Researcher: The target is a DUF427 domain-containing protein from Ralstonia: MPDTELASPIAVEINPRRVTVTFNGHTIADTRAARTLRERSLPPVLYIPRDDVRMNLLERTQHHTRCPYKGQASYYTIVAGDERATNAVWTYEHPIPAAEQVAGMLAFYPNIVTIAEE

The starting design is a 65-residue minibinder: LKLFKSKKELEEFIAEELRIFKRFLDWLDANGASKAVRQEAIEAWFEYEKMLREPYELGLPVKFH

Here is the predicted structure of the unmutated complex.
């Protein structure tokens, strides 16, 4: 394979399929406007526009992480019914340029929620 | 989630990630990133390395974001 160089470690593409996110029977997100972020060595991650997320089921927390490629991530806890999933959702509100295409969009840990694509 | 089964596996993963990070710094330079943005990425790299090493010392998997 030639070294077609993609210097950026991140690639983002539009995902036109229906993506739903469910937590304990509650629909948290439903979108046809997700973006798939691919980082070398990691599984792809679906990022969902805030307009397609039930934000009233999310509580922003004080937890933050920093990714050298994407910037600082902020976190939300899912609160649905009597169930909570602490820091189960992250977002890059002001990402480094490599991740601009997912700015402000929400991602979910797939071991905590159910993510379905159609 | 990634559980590193040995220190050798962890060190090999970190070494490969560092190679990629060095290329990312070149990408930032080529795309006009300011000195401040470049320094911020370097600081984030050290936090990322700690995030990889600390769970291993505790026998826990790493959560990526």
């Amino acid at each position: 394979m030639p070294d077609t160089e993609l210097a950026s470690p991140i690639a983002v593409e539009i995902n036109p399929r229906r993506v739903t996110v469910t937590f304990n029977g509650h629909t948290i997100a439903d979108t046809r406007a997700a973006r798939t972020l691919r980082e070398r060595s990691l599984p792809p991650v679906l990022y969902i526009p805030r307009d397609d997320v039930r934000m009233n089921l999310l509580e922003r927390t004080q937890h933050h992480t920093r990714c050298p490629y994407k910037g600082q991530a902020s976190y939300y806890t899912i609160v649905a019914g009597d169930e909570r999933a602490t820091n189960a959702v992250w977002t890059y509100e002001h990402p480094i340029p490599a991740a601009e295409q997912v700015a402000g969009m929400l991602a979910f840990y797939p071991n905590i929620v159910t993510i379905a694509e159609e | 989630l990634k559980l590193f089964k040995s220190k050798k596996e962890l060190e090999e993963f970190i070494a490969e990630e560092l190679r990629i990070f060095k290329r990312f710094l070149d990408w930032l330079d080529a795309n006009g990133a300011s000195k401040a943005v470049r320094q911020e990425a370097i600081e984030a790299w050290f936090e990322y390395e700690k995030m990889l090493r600390e769970p291993y010392e505790l026998g826990l998997p790493v959560k990526f974001h």

Where do they meet?

Modeller: The binder's first helix lays Phe21, Phe24 and Trp27 across target loops bearing Ala7 to Pro9, Pro68, Tyr69 and Ala98. Its second helix faces target Arg66 and Pro68, and its tail reaches target Leu42, Trp90 and Tyr109. All structures and outcomes here are computed, and none is confirmed by experiment.

Researcher: What does Phe21→Trp + Trp27→Asn + Glu43→Asp + Phe64→Leu do to the binder?

Modeller: It ranks lower than the start, which remains the baseline. No reliable pose emerges. Asn27 may be too small to replace tryptophan against target Ala7, Ser8 and Ala98, but the mutations cannot be separated.

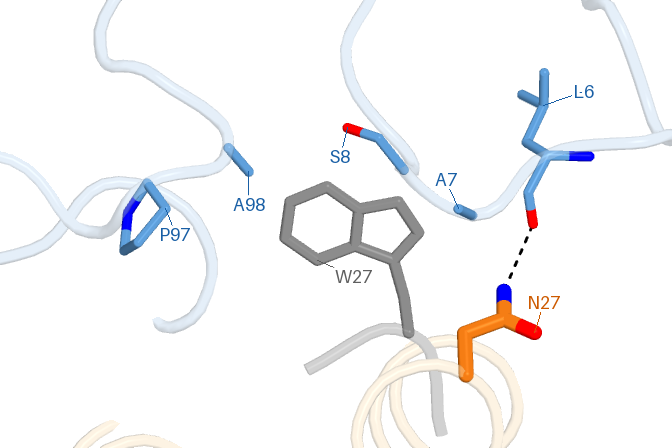
Trp27→Asn near target Ala7, Ser8 and Ala98, with the old side chain gray, the new one orange and target residues blue. Throughout, dashed lines are the polar contacts of just the one model drawn; some don't hold up in repeat predictions, and the text doesn't count them.

Researcher: And Ala44→Gly + Glu47→Asp + His65→Pro?

Modeller: The predicted effect is positive, making this the baseline. Gly44 only grazes target Arg66 and Pro68, where alanine packs, while the shorter Asp47 keeps the salt bridge to that arginine. Pro65 retains packing on target Trp90 but gives up histidine's hydrogen bonds. These reduced contacts do not explain the gain.

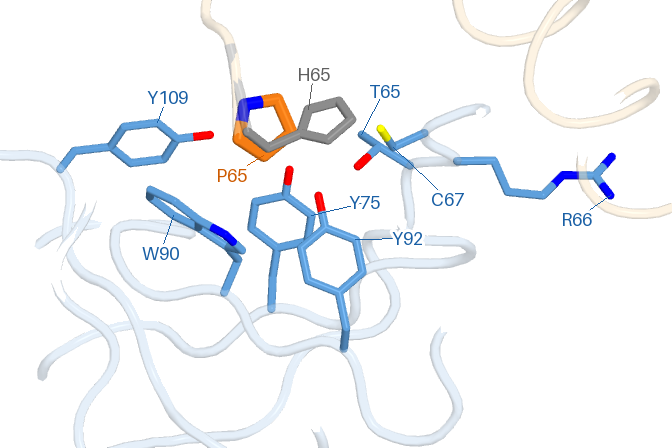
His65→Pro beside target Thr65, Trp90 and Tyr92.

Researcher: What about Glu17→Tyr + Asp26→Val + Pro65→Met?

Modeller: The calculation disfavors it. Tyr17 adds hydrogen bonds to target Glu39 and Tyr69, Met65 spreads onto target Thr65, Arg66 and Cys67, and Val26 finds no lasting partner. However, binder Asp47 stops packing on target Arg66, which may offset the additions.

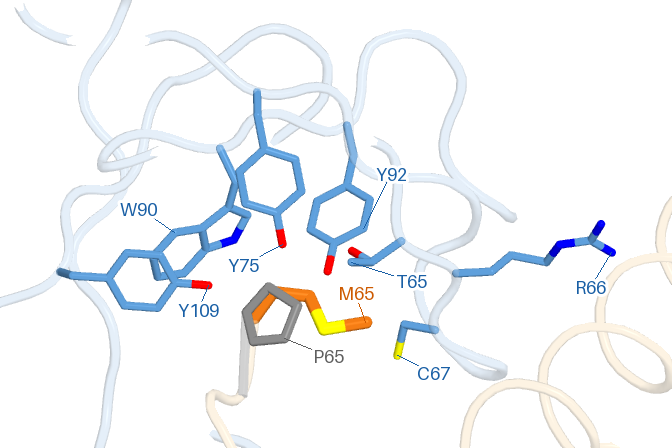
Pro65→Met beside target Thr65, Arg66, Cys67 and Trp90.

Researcher: How does Val37→Thr + Glu43→Asp + Tyr48→Glu + Pro55→Val fare?

Modeller: It ranks higher and becomes the baseline. Asp43 keeps the salt bridge to target Arg66 and now packs against it too. Glu48 still rests on target Pro68 and adds a salt bridge to target Arg40, though binder Trp45 loses its packing on that proline. Thr37 reaches target Ile96 as well as Pro97, and position 55 stays off the interface. Better pairing of acids with arginines is a plausible reason.

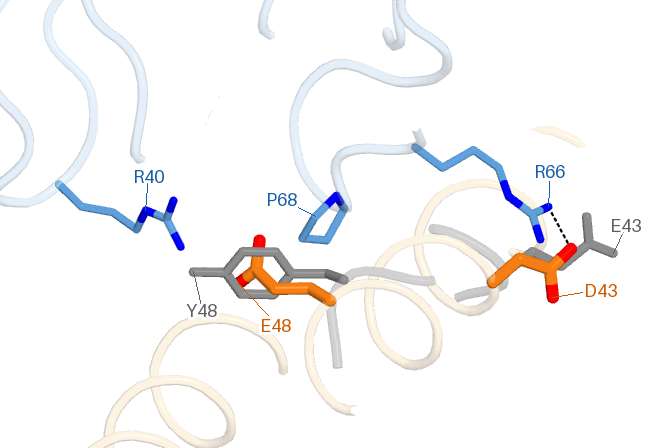
Tyr48→Glu + Glu43→Asp with target Arg40, Arg66 and Pro68.

Researcher: What happens with Asp26→Phe + Glu40→Arg + Ala41→Val?

Modeller: The predicted effect is strongly negative, and the binder cannot be placed with confidence. In the baseline, Glu40 packs against target Ile96 and Ala41 brushes target Pro68. Branched valine may crowd that spot, or the new arginine may be repelled by target Arg66.

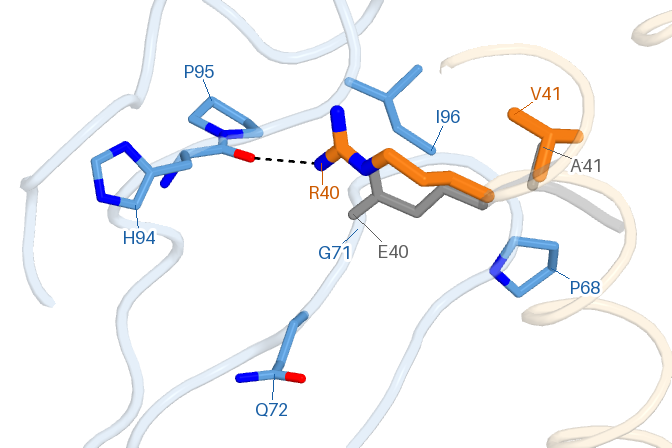
Glu40→Arg + Ala41→Val near target Pro68 and Ile96.

Researcher: And Gly44→Asn + Glu48→Tyr + Pro65→His?

Modeller: This design ranks lower. Asn44 packs against target Arg66 and Cys67, and Tyr48 forfeits the salt bridge to target Arg40. His65 regains a hydrogen bond to target Thr65, but its backbone bonds to target Lys70 and Tyr92 are ones Pro65 already makes in this baseline. The extra contacts apparently fail to compensate for the added bulk or lost charge.

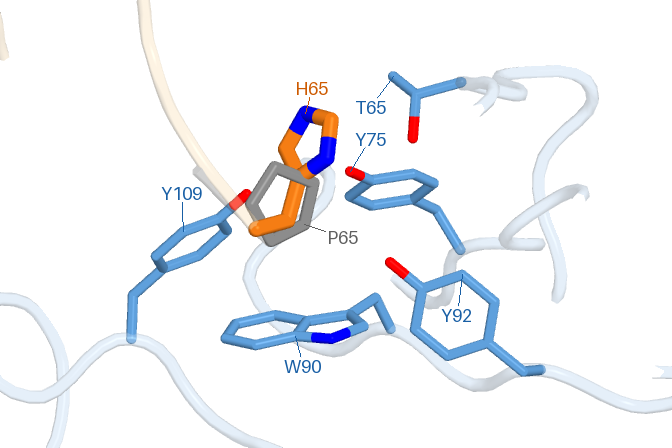
Pro65→His with target Thr65, Trp90 and Tyr92.

Researcher: What of Leu3→Lys + Asn31→Gln + Ala41→Ser + Glu48→Tyr?

Modeller: The ranking is about level, so the baseline stays. Ser41 gains a hydrogen bond to the backbone of target Pro68, while Tyr48 again loses the bridge to target Arg40. Binder positions 3 and 31 make no steady contact. Gain and loss may cancel, or both may be small.

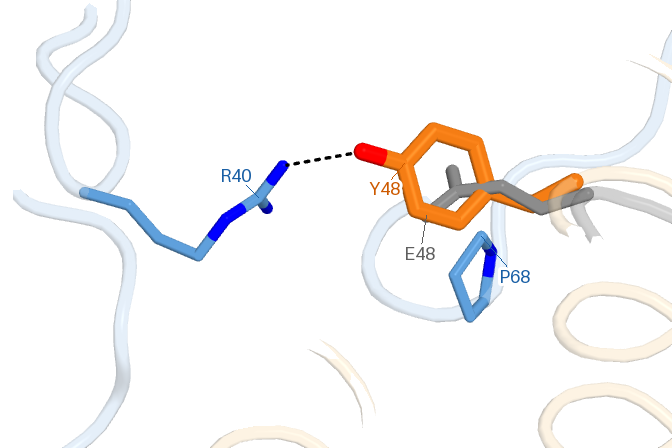
Glu48→Tyr beside target Arg40 and Pro68.

Researcher: How about Trp27→Tyr + Leu28→Gln + Thr37→Asp?

Modeller: It is heavily disfavored, with no dependable pose. Baseline Trp27 covers target Leu6 to Ser8 and Ala98, and hydrogen-bonds to that leucine's backbone, an arrangement tyrosine may not reproduce. Gln28 and Asp37 would also bring more polar groups toward the target's nonpolar Ile96.

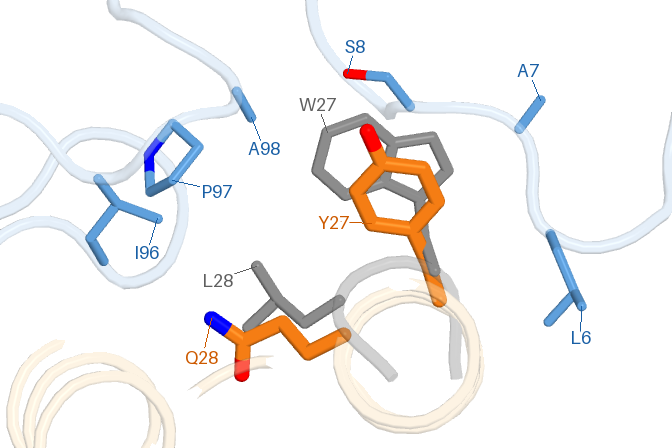
Trp27→Tyr + Leu28→Gln near target Leu6, Ile96 and Ala98.

Researcher: What comes of Ile20→Tyr + Phe21→Trp + Arg23→Thr + Asp43→Trp?

Modeller: It ranks far lower, and its placement is uncertain. In the baseline, Ile20 meets target Arg40, Phe21 sits on target Pro68 and Tyr69, and Arg23 bonds to the backbone of target Glu5. Larger rings may not fit, and Trp43 cannot form a salt bridge with target Arg66.

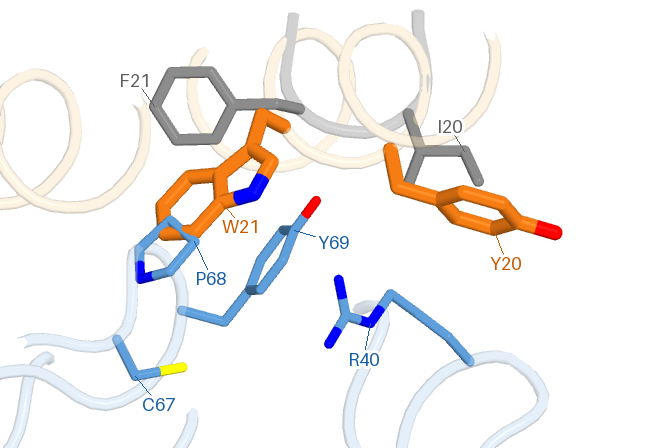
Ile20→Tyr + Phe21→Trp, overlaid on the baseline pose, with target Arg40, Pro68 and Tyr69.

Researcher: And Asp43→Glu + Gly44→Trp + Lys63→Ile?

Modeller: Here the predicted effect is negative. Trp44 lies against target Arg66, Pro68 and Gly71, but binder positions 43 and 47 both lose their salt bridges to that arginine. Ile63 packs on target Tyr109 as lysine does. The bulky ring probably wins its contacts at the acids' expense.

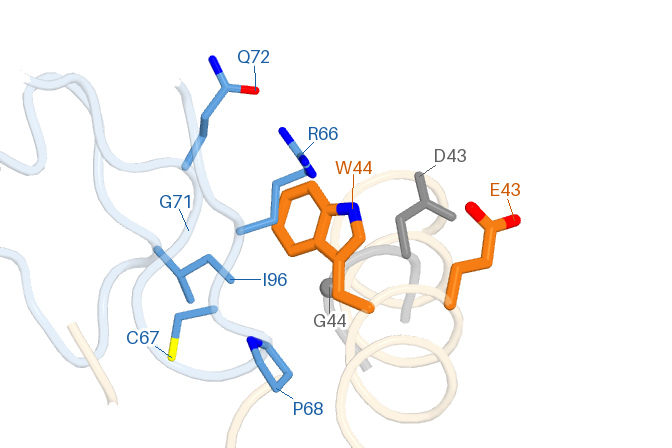
Gly44→Trp + Asp43→Glu with target Arg66, Pro68 and Gly71.

Researcher: What does Trp27→Thr + Ala41→Phe + Asp47→Thr give?

Modeller: A much lower rank, without a trustworthy pose. Thr27 lacks the broad ring that covers target Leu6 to Ser8, Thr47 lacks the charge that pairs with target Arg66, and Phe41 may crowd target Pro68. Any of these could contribute.

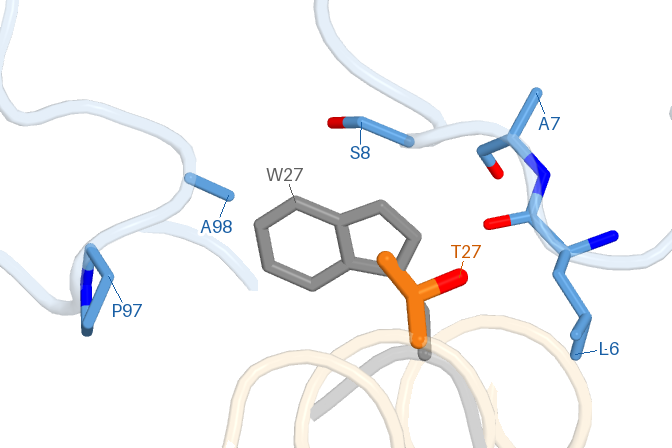
Trp27→Thr, overlaid on the baseline pose, near target Leu6, Ala7, Ser8 and Ala98.

Researcher: How does Phe24→Trp + Asp26→Leu + Ala41→Ser compare?

Modeller: The prediction is essentially unchanged, and the baseline holds. Trp24 keeps phenylalanine's packing on target Pro9, Tyr69 and Ala98 and adds target Ile96. Both Trp24 and Ser41 hydrogen-bond to the backbone of target Pro68, while Leu26 settles against target Leu6. These additions seem tolerated, but bring no evident benefit.

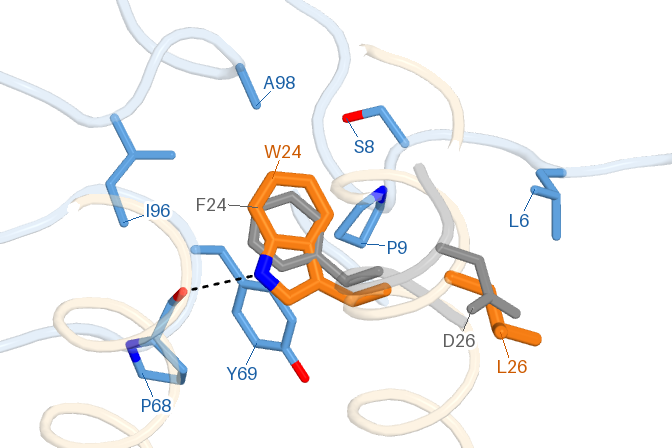
Phe24→Trp + Asp26→Leu with target Leu6, Pro9, Pro68 and Tyr69.

Researcher: And Phe24→Tyr + Asp43→Lys + Gly44→Asn + Lys63→Ile?

Modeller: The calculation strongly disfavors it and yields no reliable arrangement. Lys43 puts a positive charge where aspartate pairs with target Arg66, so repulsion is a likely factor. Bulk at binder position 44, or the Tyr24 hydroxyl near target Pro9 and Ala98, could also matter.

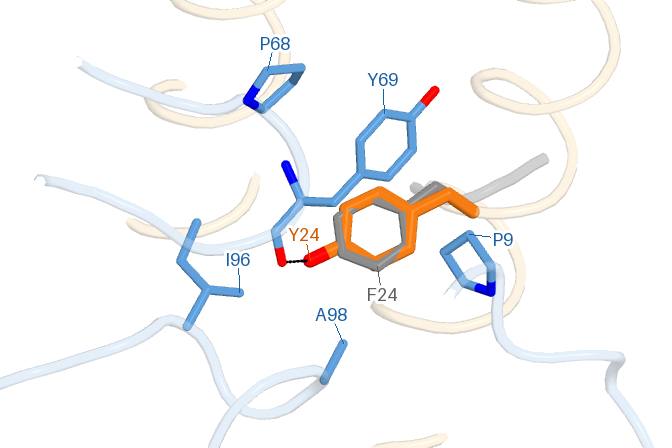
Phe24→Tyr among target Pro9, Tyr69 and Ala98.

Researcher: What about Leu58→Lys + Val62→Pro + Lys63→Gln?

Modeller: It ranks far higher and is the new baseline. Binder positions 58 and 62 have no lasting target contact before or after, and Gln63 only skims target Tyr109, where lysine packs. The contacts leave the gain unexplained. Proline might stiffen the tail, and lysine might suit an exposed helix position better than leucine, but both ideas are conjecture.

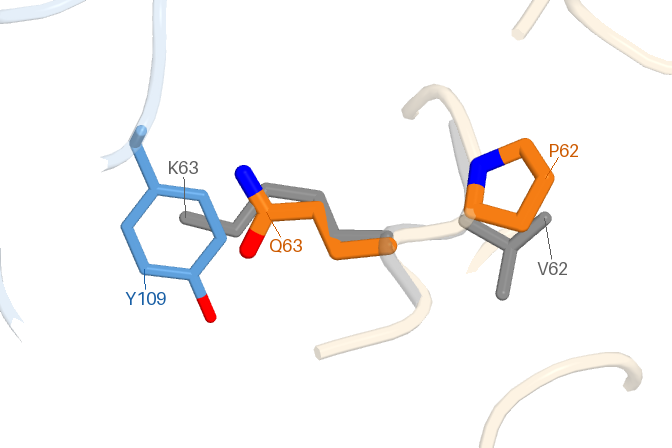
Lys63→Gln + Val62→Pro near target Tyr109.

Researcher: How does Leu1→Arg + Glu17→Arg + Gly44→Tyr + Phe64→Leu do?

Modeller: Its predicted effect is sharply negative, and the pose is unresolved. Tyr44 may crowd target Arg66, and Leu64 removes the ring resting on target Leu42. Baseline Leu1 and Glu17 touch the target only lightly, though replacing them adds positive charge to a binder facing arginines.

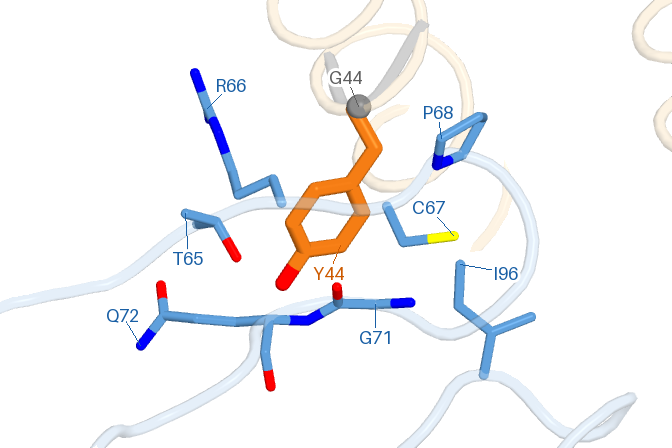
Gly44→Tyr, overlaid on the baseline pose, with target Arg66, Cys67 and Pro68.

Researcher: And Glu17→Asn + Ala41→Met + Asp43→Ala + Phe64→His?

Modeller: This ranks much lower, with no convincing placement. Ala43 cannot keep the salt bridge to target Arg66, Met41 may be too large beside target Pro68 and Ile96, and His64 offers target Leu42 a more polar ring. Their separate effects are unknown.

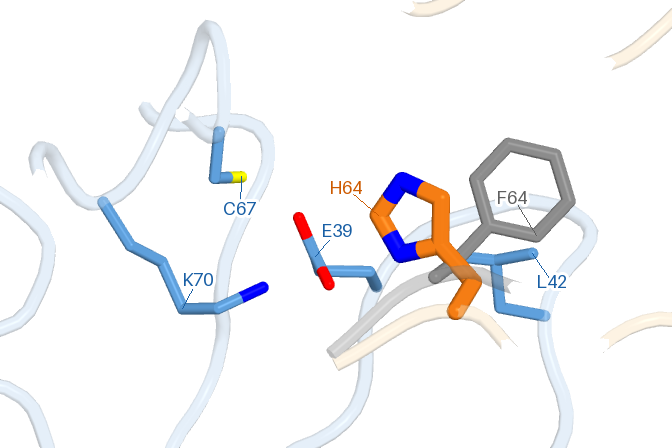
Phe64→His near target Glu39, Leu42 and Lys70.

Researcher: Which design is best overall?

Modeller: The baseline completed by Leu58→Lys + Val62→Pro + Lys63→Gln, which also carries Thr37, Asp43, Gly44, Asp47, Glu48, Val55 and Pro65. It ranks far above the start and has a confident predicted interface: LKLFKSKKELEEFIAEELRIFKRFLDWLDANGASKATRQEAIDGWFDEEKMLREVYEKGLPPQFP

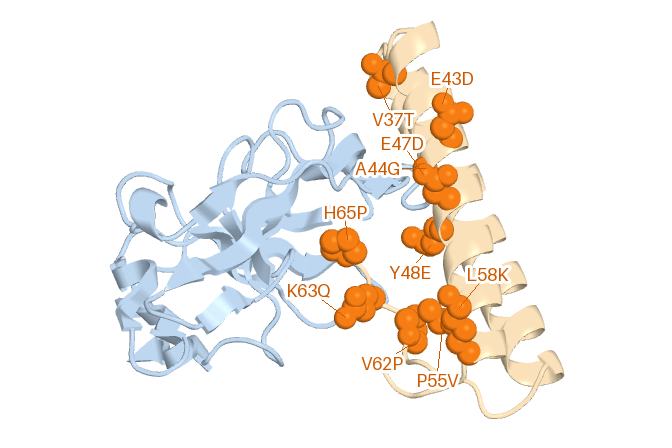
The final complex, with the target pale blue, the binder pale orange and side chains that differ from the start as orange spheres.

Researcher: What does this target want from a binder?

Modeller: The predictions favor an aromatic face on the first helix: Phe21 on target Pro68 and Tyr69, phenylalanine or tryptophan at 24 by target Pro9 and Ala98, and Trp27 along target Leu6 to Ser8. On the second helix, they favor aspartates at 43 and 47 pairing with target Arg66, small residues at 41 and 44, and Thr37 and Glu40 against target Ile96. In the favored tail, Phe64 meets target Leu42 and Pro65 meets target Trp90, preceded by Lys58, Pro62 and Gln63, which help as a group despite making little contact.

They disfavor designs that add bulk at binder positions 41 or 44, remove the acids at 43 or 47, or replace Phe21, Trp27 or Phe64. Because every mutation comes with others, each single-position preference remains an inference.